# Shaping a nanobody against an archaeal copper-binding protein

The target is a copper-binding protein from Archaea, or possibly one domain of it. The site is mostly loops with some strand, where aspartates border a patch of threonine, isoleucine and proline.

Target sequence: MKKAAILLALLFLASCAEELPPSPPAPGETTPVQTGQLTEVTIEGFAFNPPVVTIRAGESVRFKNLDRVTHTATGDSFDTGPLASGESKEITFDTPGTYDYICTPHPNMKGKIVVQ

Starting nanobody (VHH): QVQLVESGGRLVQTGGSLRLSCAASGDTSGARWMGWFRQAPGKEREFVAAIIFRLGRIYYADSVAGRFTISRDNAKNTVALQMNSLKPEDTAIYYCAAVSRNPGGEFIPYWGQGTQVTVSS

Folding the sequences together gives this model.
Amino acid sequence: MKKAAILLALLFLASCAEELPPSPPAPGETTPVQTGQLTEVTIEGFAFNPPVVTIRAGESVRFKNLDRVTHTATGDSFDTGPLASGESKEITFDTPGTYDYICTPHPNMKGKIVVQ
Amino acid sequence: QVQLVESGGRLVQTGGSLRLSCAASGDTSGARWMGWFRQAPGKEREFVAAIIFRLGRIYYADSVAGRFTISRDNAKNTVALQMNSLKPEDTAIYYCAAVSRNPGGEFIPYWGQGTQVTVSS
């Protein structure tokens, strides 16, 4: 017993092979025409893909669950709530900062949103 | 740094009720949530319920939603799991878990030793 739950968590960590990253956003040097630009983080293989994203204040992240089990993205100040297979939730980040988060049912699944 | 002690596990009949308790001690200042996981013989540890402290949100696994209720006593740094309408499938070792944030900003899980719940037919 004493290793089964630990093995599950370790297996998720060991399988955090990166998906092909999405293209970085184009440099937004001009005054934004559209605030709230949308970046997607997929949840697949018990991992957030990509595990780190950078967005600007006022932009949003869509968390989309591609696994068969329910996941969340839960941080200190935001939470998608439960996402069943195929579900998604958009979270808007208005304040610059670093927003670390986990999946509550699977706390070894970790991610970060950097808001500039 | 965080120590978790579960209590309340015992043998109950199908349809019965049971209340588990978990007390956290040590350096609890970084704690972000507490919750329950369970592990049946020969199976992987699975999520049961959690309270997210700063957001005040509560999550349940689908298999226990509507039957189990998690609650927190902030004054005692204790969470409880009220389990109603128990089924043989609920037989497991129930582990208290906490997640704290370390000085580097990383979320770190902690686990209790577990308390046995057995639901007889």
């Amino acid at each position: 017993m004493k290793k089964a739950a630990i093995l599950l968590a370790l297996l998720f960590l060991a399988s955090c092979a990166e998906e092909l990253p999405p293209s970085p956003p184009a440099p937004g040097e001009t005054t934004p025409v559209q605030t709230g630009q949308l970046t997607e983080v997929t949840i697949e293989g018990f991992a957030f893909n990509p595990p780190v994203v950078t967005i600007r204040a006022g932009e949003s992240v869509r968390f989309k669950n591609l696994d068969r089990v329910t996941h969340t993205a839960t941080g200190d100040s935001f939470d998608t709530g439960p996402l069943a297979s195929g579900e998604s939730k958009e979270i808007t980040f208005d304040t610059p900062g670093t927003y670390d988060y986990i999946c509550t049912p699977h706390p070894n699944m970790k991610g970060k949103i950097v808001v500039q | 740094q965080v120590q978790l002690v579960e209590s309340g596990g015992r043998l109950v009949q199908t349809g019965g009720s049971l209340r588990l308790s978990c007390a956290a001690s040590g350096d609890t200042s970084g704690a972000r949530w507490m919750g329950w996981f369970r592990q049946a013989p020969g199976k992987e540890r699975e999520f049961v319920a959690a309270i997210i402290f700063r957001l005040g949100r509560i999550y349940y696994a689908d298999s226990v939603a509507g039957r189990f209720t998690i609650s927190r006593d902030n004054a005692k740094n204790t969470v409880a799991l009220q389990m109603n309408s128990l089924k043989p499938e609920d037989t497991a070792i129930y582990y208290c878990a906490a997640v704290s944030r370390n000085p580097g900003g990383e979320f770190i899980p902690y686990w209790g030793q577990g308390t046995q719940v057995t639901v007889s037919s």

The structures and binding outcomes here are all computed, and nothing is measured at the bench. Numbering runs sequentially along each chain, with no antibody scheme. Each round makes one binder substitution and compares it with the running best.

## CDR2 and CDR3 along the aspartates

Round 1 changes Y to F at position 59 in CDR2. The tyrosine lies against target T72, D79, G81, P82 and T104 and hydrogen-bonds to D79. Predicted binding is weaker. Phenylalanine keeps only G81 and P82, and binder W33 loses target T104, suggesting that a ring here needs its hydroxyl to sit well.

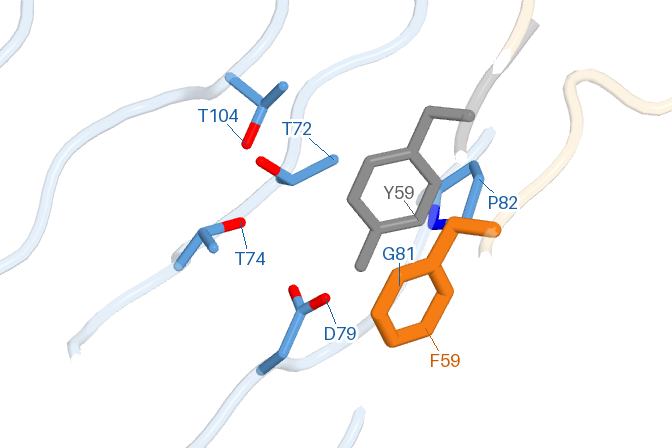
Y to F at position 59, with the old side chain gray, the new one orange, and target residues including D79, G81 and P82 blue. Only one of the repeated predictions is pictured each time, with dashes for its possible hydrogen bonds; the text follows the consensus of the predictions, so the two can differ.

Round 2 tries L to F at position 55, where leucine touches target S77 and D79. The prediction hardly moves. The ring adds target F78, while binder R54 trades its salt bridge with target D76 for a backbone hydrogen bond, so gains and losses may cancel.

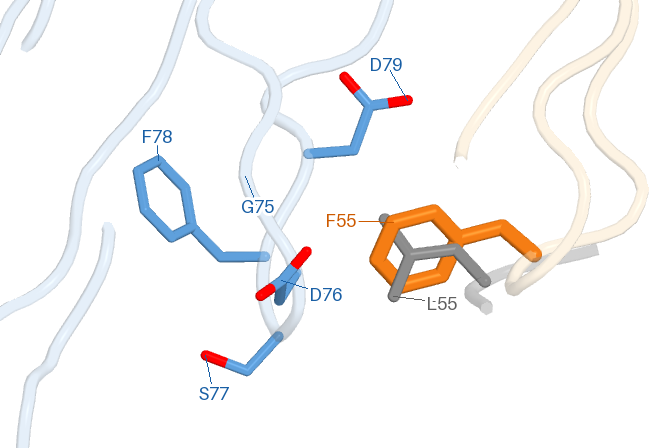
L to F at position 55, beside target S77, F78 and D79.

Round 3 substitutes Y to R at position 59, again removing the ring and its bond to target D79. Predicted binding is far weaker, and no reliable pose emerges. A long, charged side chain probably suits this proline and threonine surface poorly, despite the nearby aspartate.

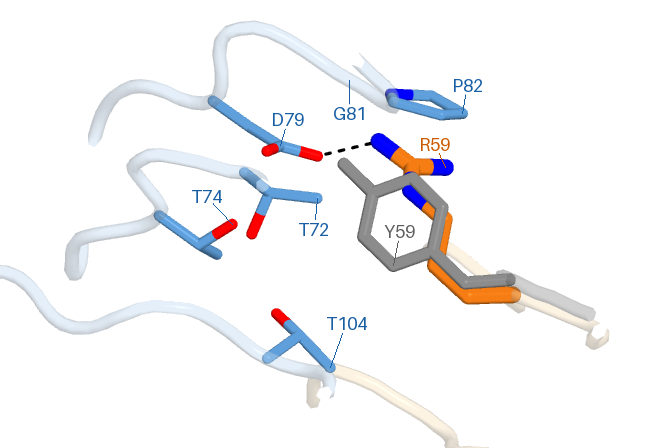
Y to R at position 59, near target D79, P82 and T104.

Round 4 makes F to W at position 107 in CDR3. Phenylalanine rests on target D100, Y101 and I102, with a backbone hydrogen bond to K110. The result is weaker predicted binding. Tryptophan reaches target G75 and D76 but leaves Y101, and binder I52 loses target T104. The larger ring may disturb the surrounding fit.

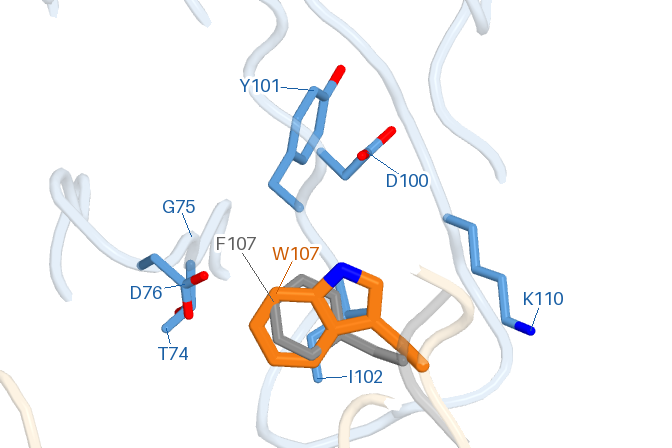
F to W at position 107, with the old binder overlaid on the new pose near target D76, Y101 and I102.

Round 5 puts L to W at position 55, replacing the leucine against target S77 and D79. Modelled binding stays level. Tryptophan spans target D76 through D79, but binder R54 again swaps its salt bridge for a hydrogen bond, perhaps offsetting the wider coverage.

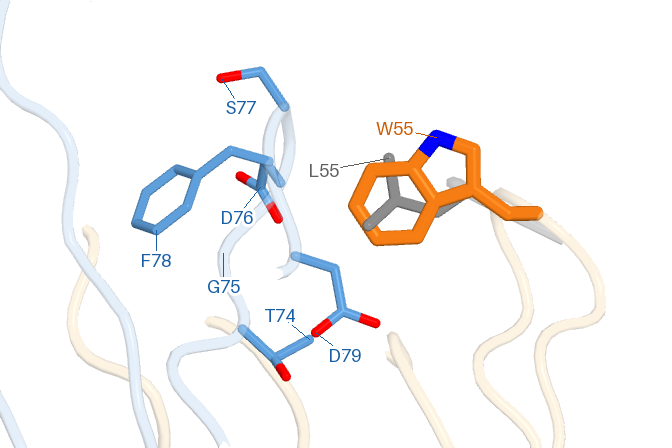
L to W at position 55, along target D76 through D79.

Round 6 tests L in place of the ring on target D100, Y101 and I102: F to L at position 107. Predicted binding is about the same. Leucine touches the same residues, although the backbone bond to target K110 and binder R54's salt bridge disappear. Moderate hydrophobic bulk seems sufficient.

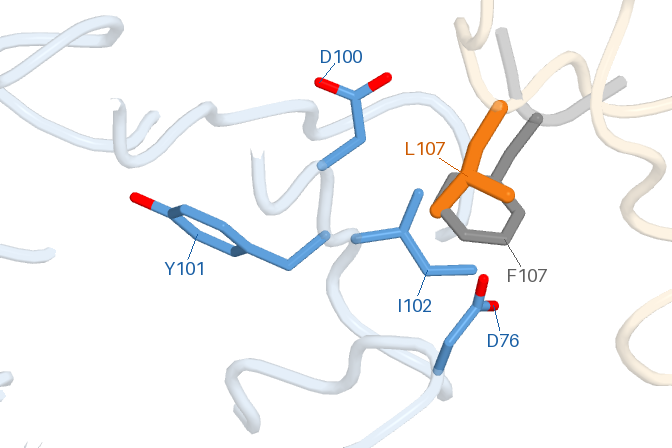
F to L at position 107, beside target D100, Y101 and I102.

Round 7 changes R to P at position 57. Arginine leans on target D79, pairs with its charge and hydrogen-bonds to its backbone. Binding is predicted to be much weaker, with no dependable placement of the binder. Proline supplies neither the charge nor the hydrogen-bond donor, and may also distort CDR2.

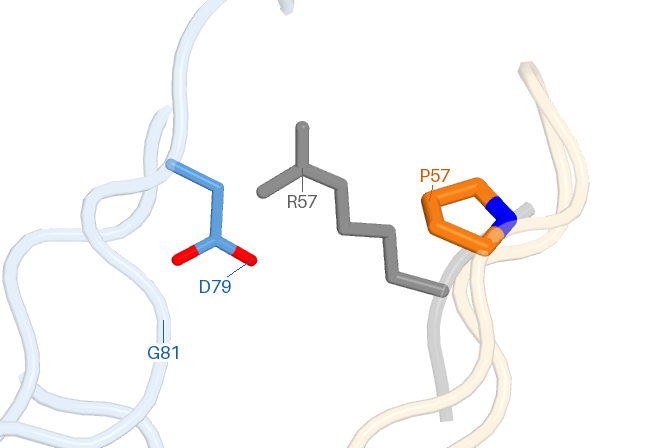
R to P at position 57, near target D79 and G81.

Round 8 tries R to T at position 101, whose arginine forms salt bridges with target D76 and D100. Little changes in predicted binding. Threonine makes no lasting contact, and binder R54's bridge also goes. These charge pairs may contribute little once the cost of shedding water is paid. The starting design remains the running best.

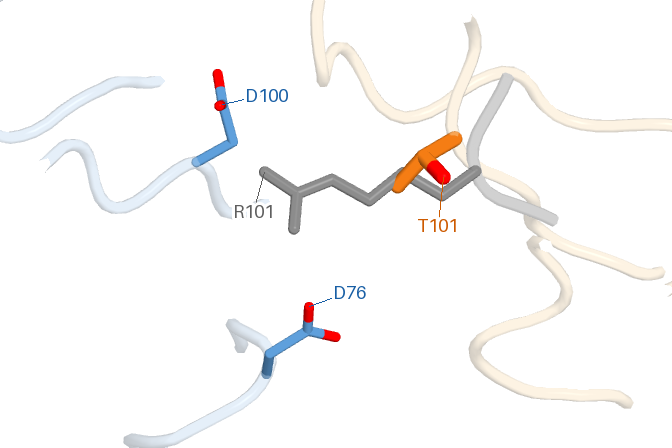
R to T at position 101, near target D76 and D100.

## CDR1, CDR2 and the uncharged patch

Round 9 substitutes A to I at position 31 in CDR1, where alanine has no consistent contact with the target. Predicted binding is stronger, and this becomes the running best. Isoleucine has no consistent contact either, and binder L55 loses target S77, so the contacts do not explain the gain.

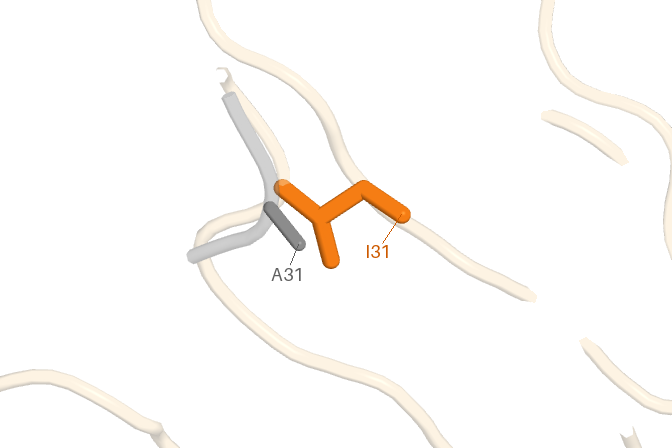
A to I at position 31, with no target residue close enough to show.

Round 10 makes Y to V at position 59, removing the ring on target T72, G81, P82 and T104 and its bond to D79. Computed binding comes out far weaker, leaving the pose uncertain. Valine is short and branches close to the backbone, so it probably cannot reach across this surface.

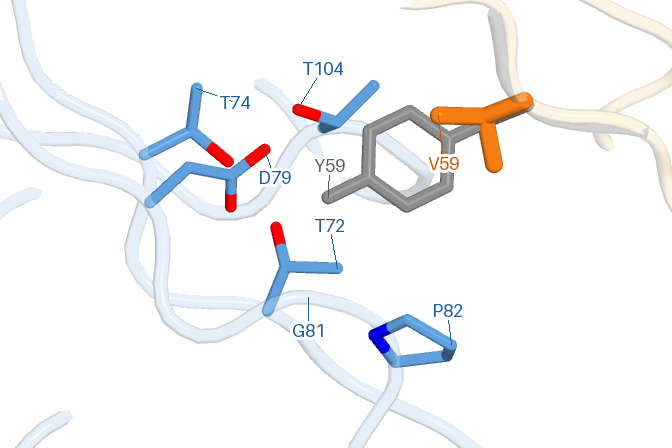
Y to V at position 59, overlaid on the earlier pose near target D79, P82 and T104.

Round 11 tests I to Y at position 52, where isoleucine sits on target T74 and T104. The prediction is for weaker binding. Tyrosine touches target T74, G75 and I102 and hydrogen-bonds to D76, but the pose shifts. Despite some new contacts elsewhere, binder F37, L55 and V99 lose target P105, D79 and I102, respectively. Accommodating the ring apparently costs more than it returns.

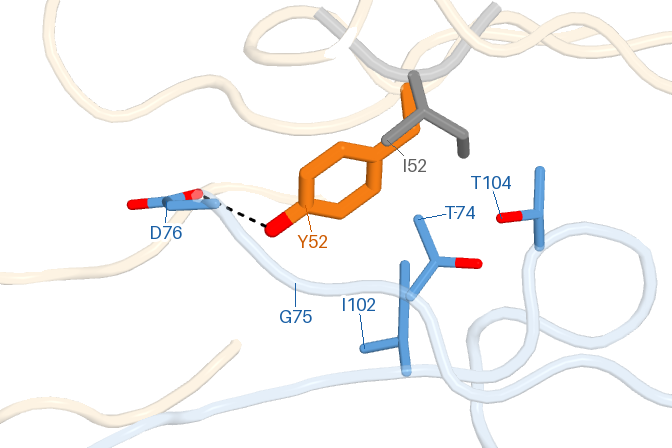
I to Y at position 52, with the old binder overlaid on the new pose near target T74, D76 and I102.

Round 12 changes W to M at position 33, where tryptophan currently meets target I102 and P107. Binding is predicted to be stronger, so M33 joins I31 in the running best. Methionine keeps target I102 and exchanges P107 for T74. Its flexible, nonpolar chain may follow this surface better than a rigid ring.

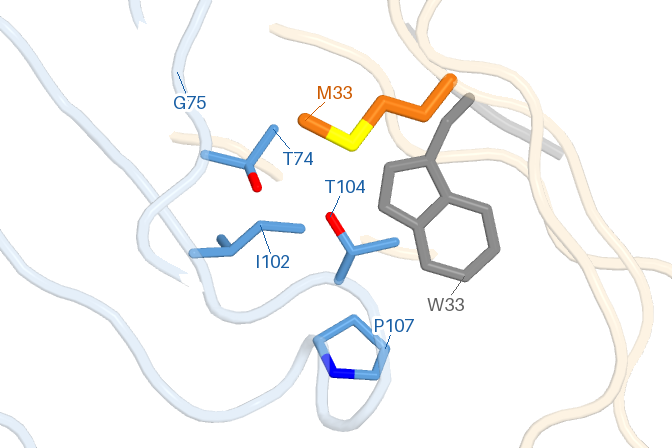
W to M at position 33, among target T74, I102 and P107.

Round 13 tries Y to L at position 59. Tyrosine covers target T72, D79, G81, P82 and T104, still bonding to D79. Predicted binding is stronger, and L59 is carried forward. Leucine settles against target P82, T104 and P105, suggesting that a good nonpolar fit can replace the hydrogen bond. It reaches farther than valine and is less bulky than phenylalanine, though only leucine is tested alongside binder M33.

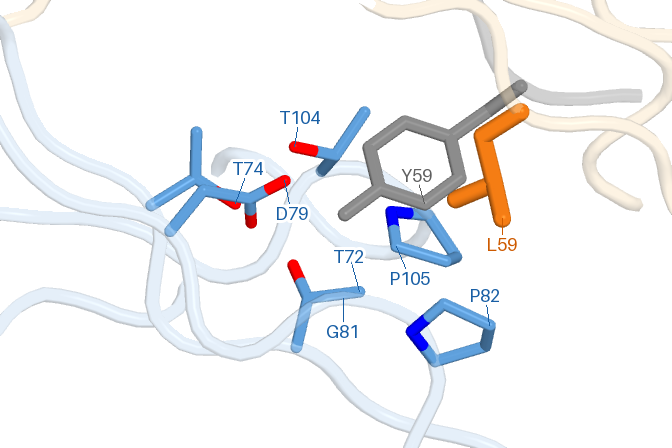
Y to L at position 59, beside target P82, T104 and P105.

Round 14 makes L to R at position 55, where leucine now contacts target S77, F78 and D79. Weaker predicted binding follows. Arginine hydrogen-bonds to the S77 backbone but leaves D79. Binder R57 loses its bond to the target D79 backbone, and binder M33 loses target T74. Another positive charge between binder R54 and R57 may unsettle the loop.

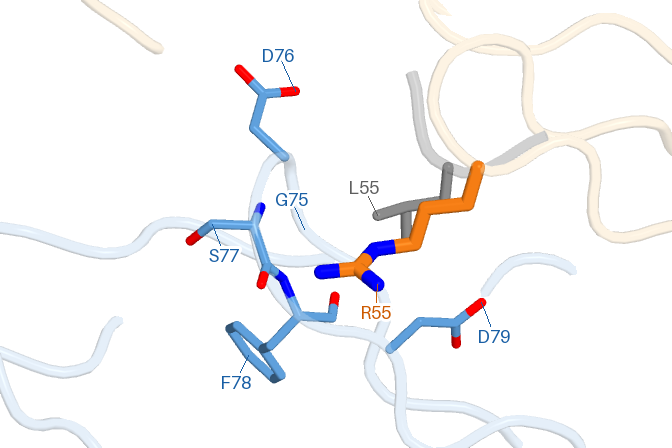
L to R at position 55, beside target S77, F78 and D79.

## CDR3 beside the target's strands

Round 15 substitutes I to T at position 108, where isoleucine only grazes target K110. Predicted binding is essentially unchanged. Threonine has no persistent contact, consistent with a peripheral position that contributes little.

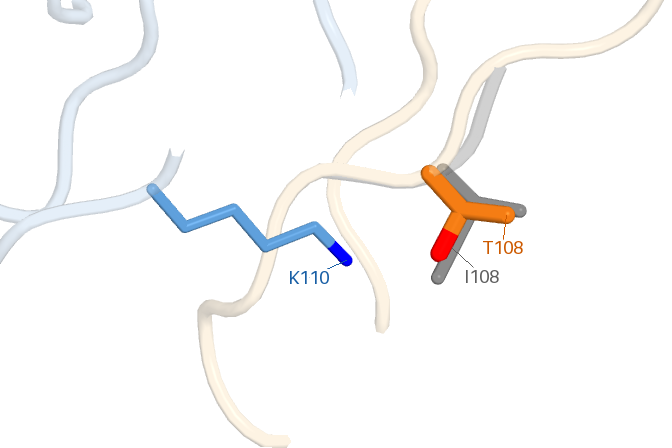
I to T at position 108, near target K110.

Round 16 tests V to I at position 99, whose valine touches target I102. The modelled binding holds steady. Isoleucine also reaches target P107, while binder R32 stops resting against target D76, possibly an even trade. The running best keeps valine.

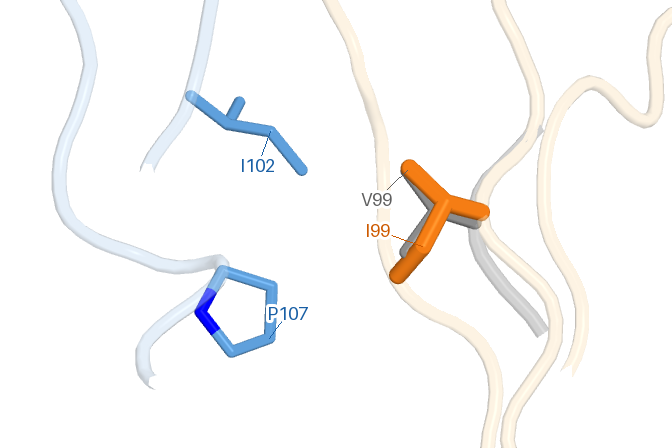
V to I at position 99, beside target I102 and P107.

Round 17 changes I to Q at position 108, again replacing the isoleucine that skims target K110. Predicted binding is much as before, and the substitution is not kept. Glutamine also just brushes K110, while binder R32 and R101 lose their packing against target D76. This position seems tolerant of polar side chains.

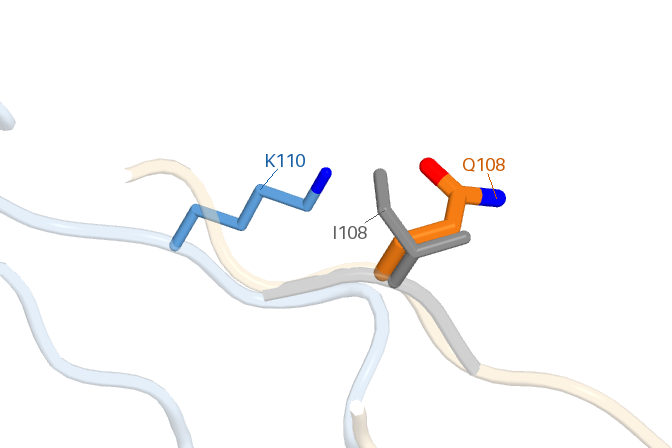
I to Q at position 108, near target K110.

## The whole interface

The overall best carries A to I at position 31, W to M at position 33 and Y to L at position 59. Its predicted binding is far stronger than the starting design's, and its interface is modelled with confidence.

Final sequence: QVQLVESGGRLVQTGGSLRLSCAASGDTSGIRMMGWFRQAPGKEREFVAAIIFRLGRILYADSVAGRFTISRDNAKNTVALQMNSLKPEDTAIYYCAAVSRNPGGEFIPYWGQGTQVTVSS

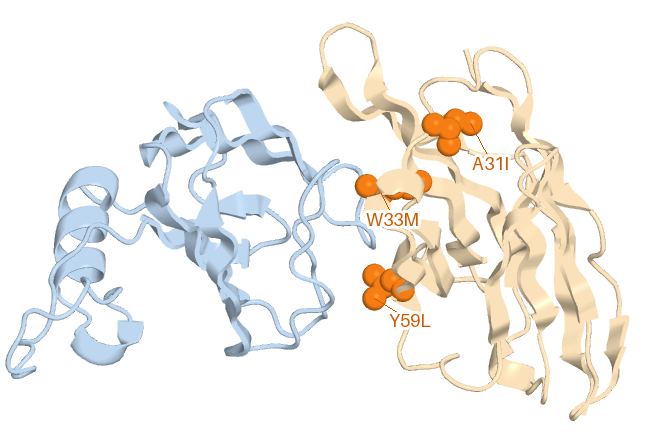
The final complex, with the target pale blue, the binder pale orange and the side chains that differ from the start as orange spheres.

The predictions favor medium-sized nonpolar side chains on the target's uncharged patch: binder M33 on target T74 and I102, binder I52 on T74, and binder L59 on P82, T104 and P105. Binder F37 and F47 cover target T104, P105 and P107. Binder position 99 accepts valine or isoleucine, and 107 accepts phenylalanine or leucine. Isoleucine at 31 is favored for reasons the contacts leave open.

Along the aspartates, the predictions favor keeping binder R57 on target D79, although proline is the only alternative tried. Binder R32 and R54 pair with target D76, and binder E106 with target K110, but none is substituted. Binder positions 101 and 108 tolerate threonine, and larger rings at 55 bring no net gain.

The choices predicted to weaken binding, and so to avoid, are tryptophan at 33 or 107, tyrosine at 52, arginine at 55, proline at 57, and arginine, valine or phenylalanine at 59.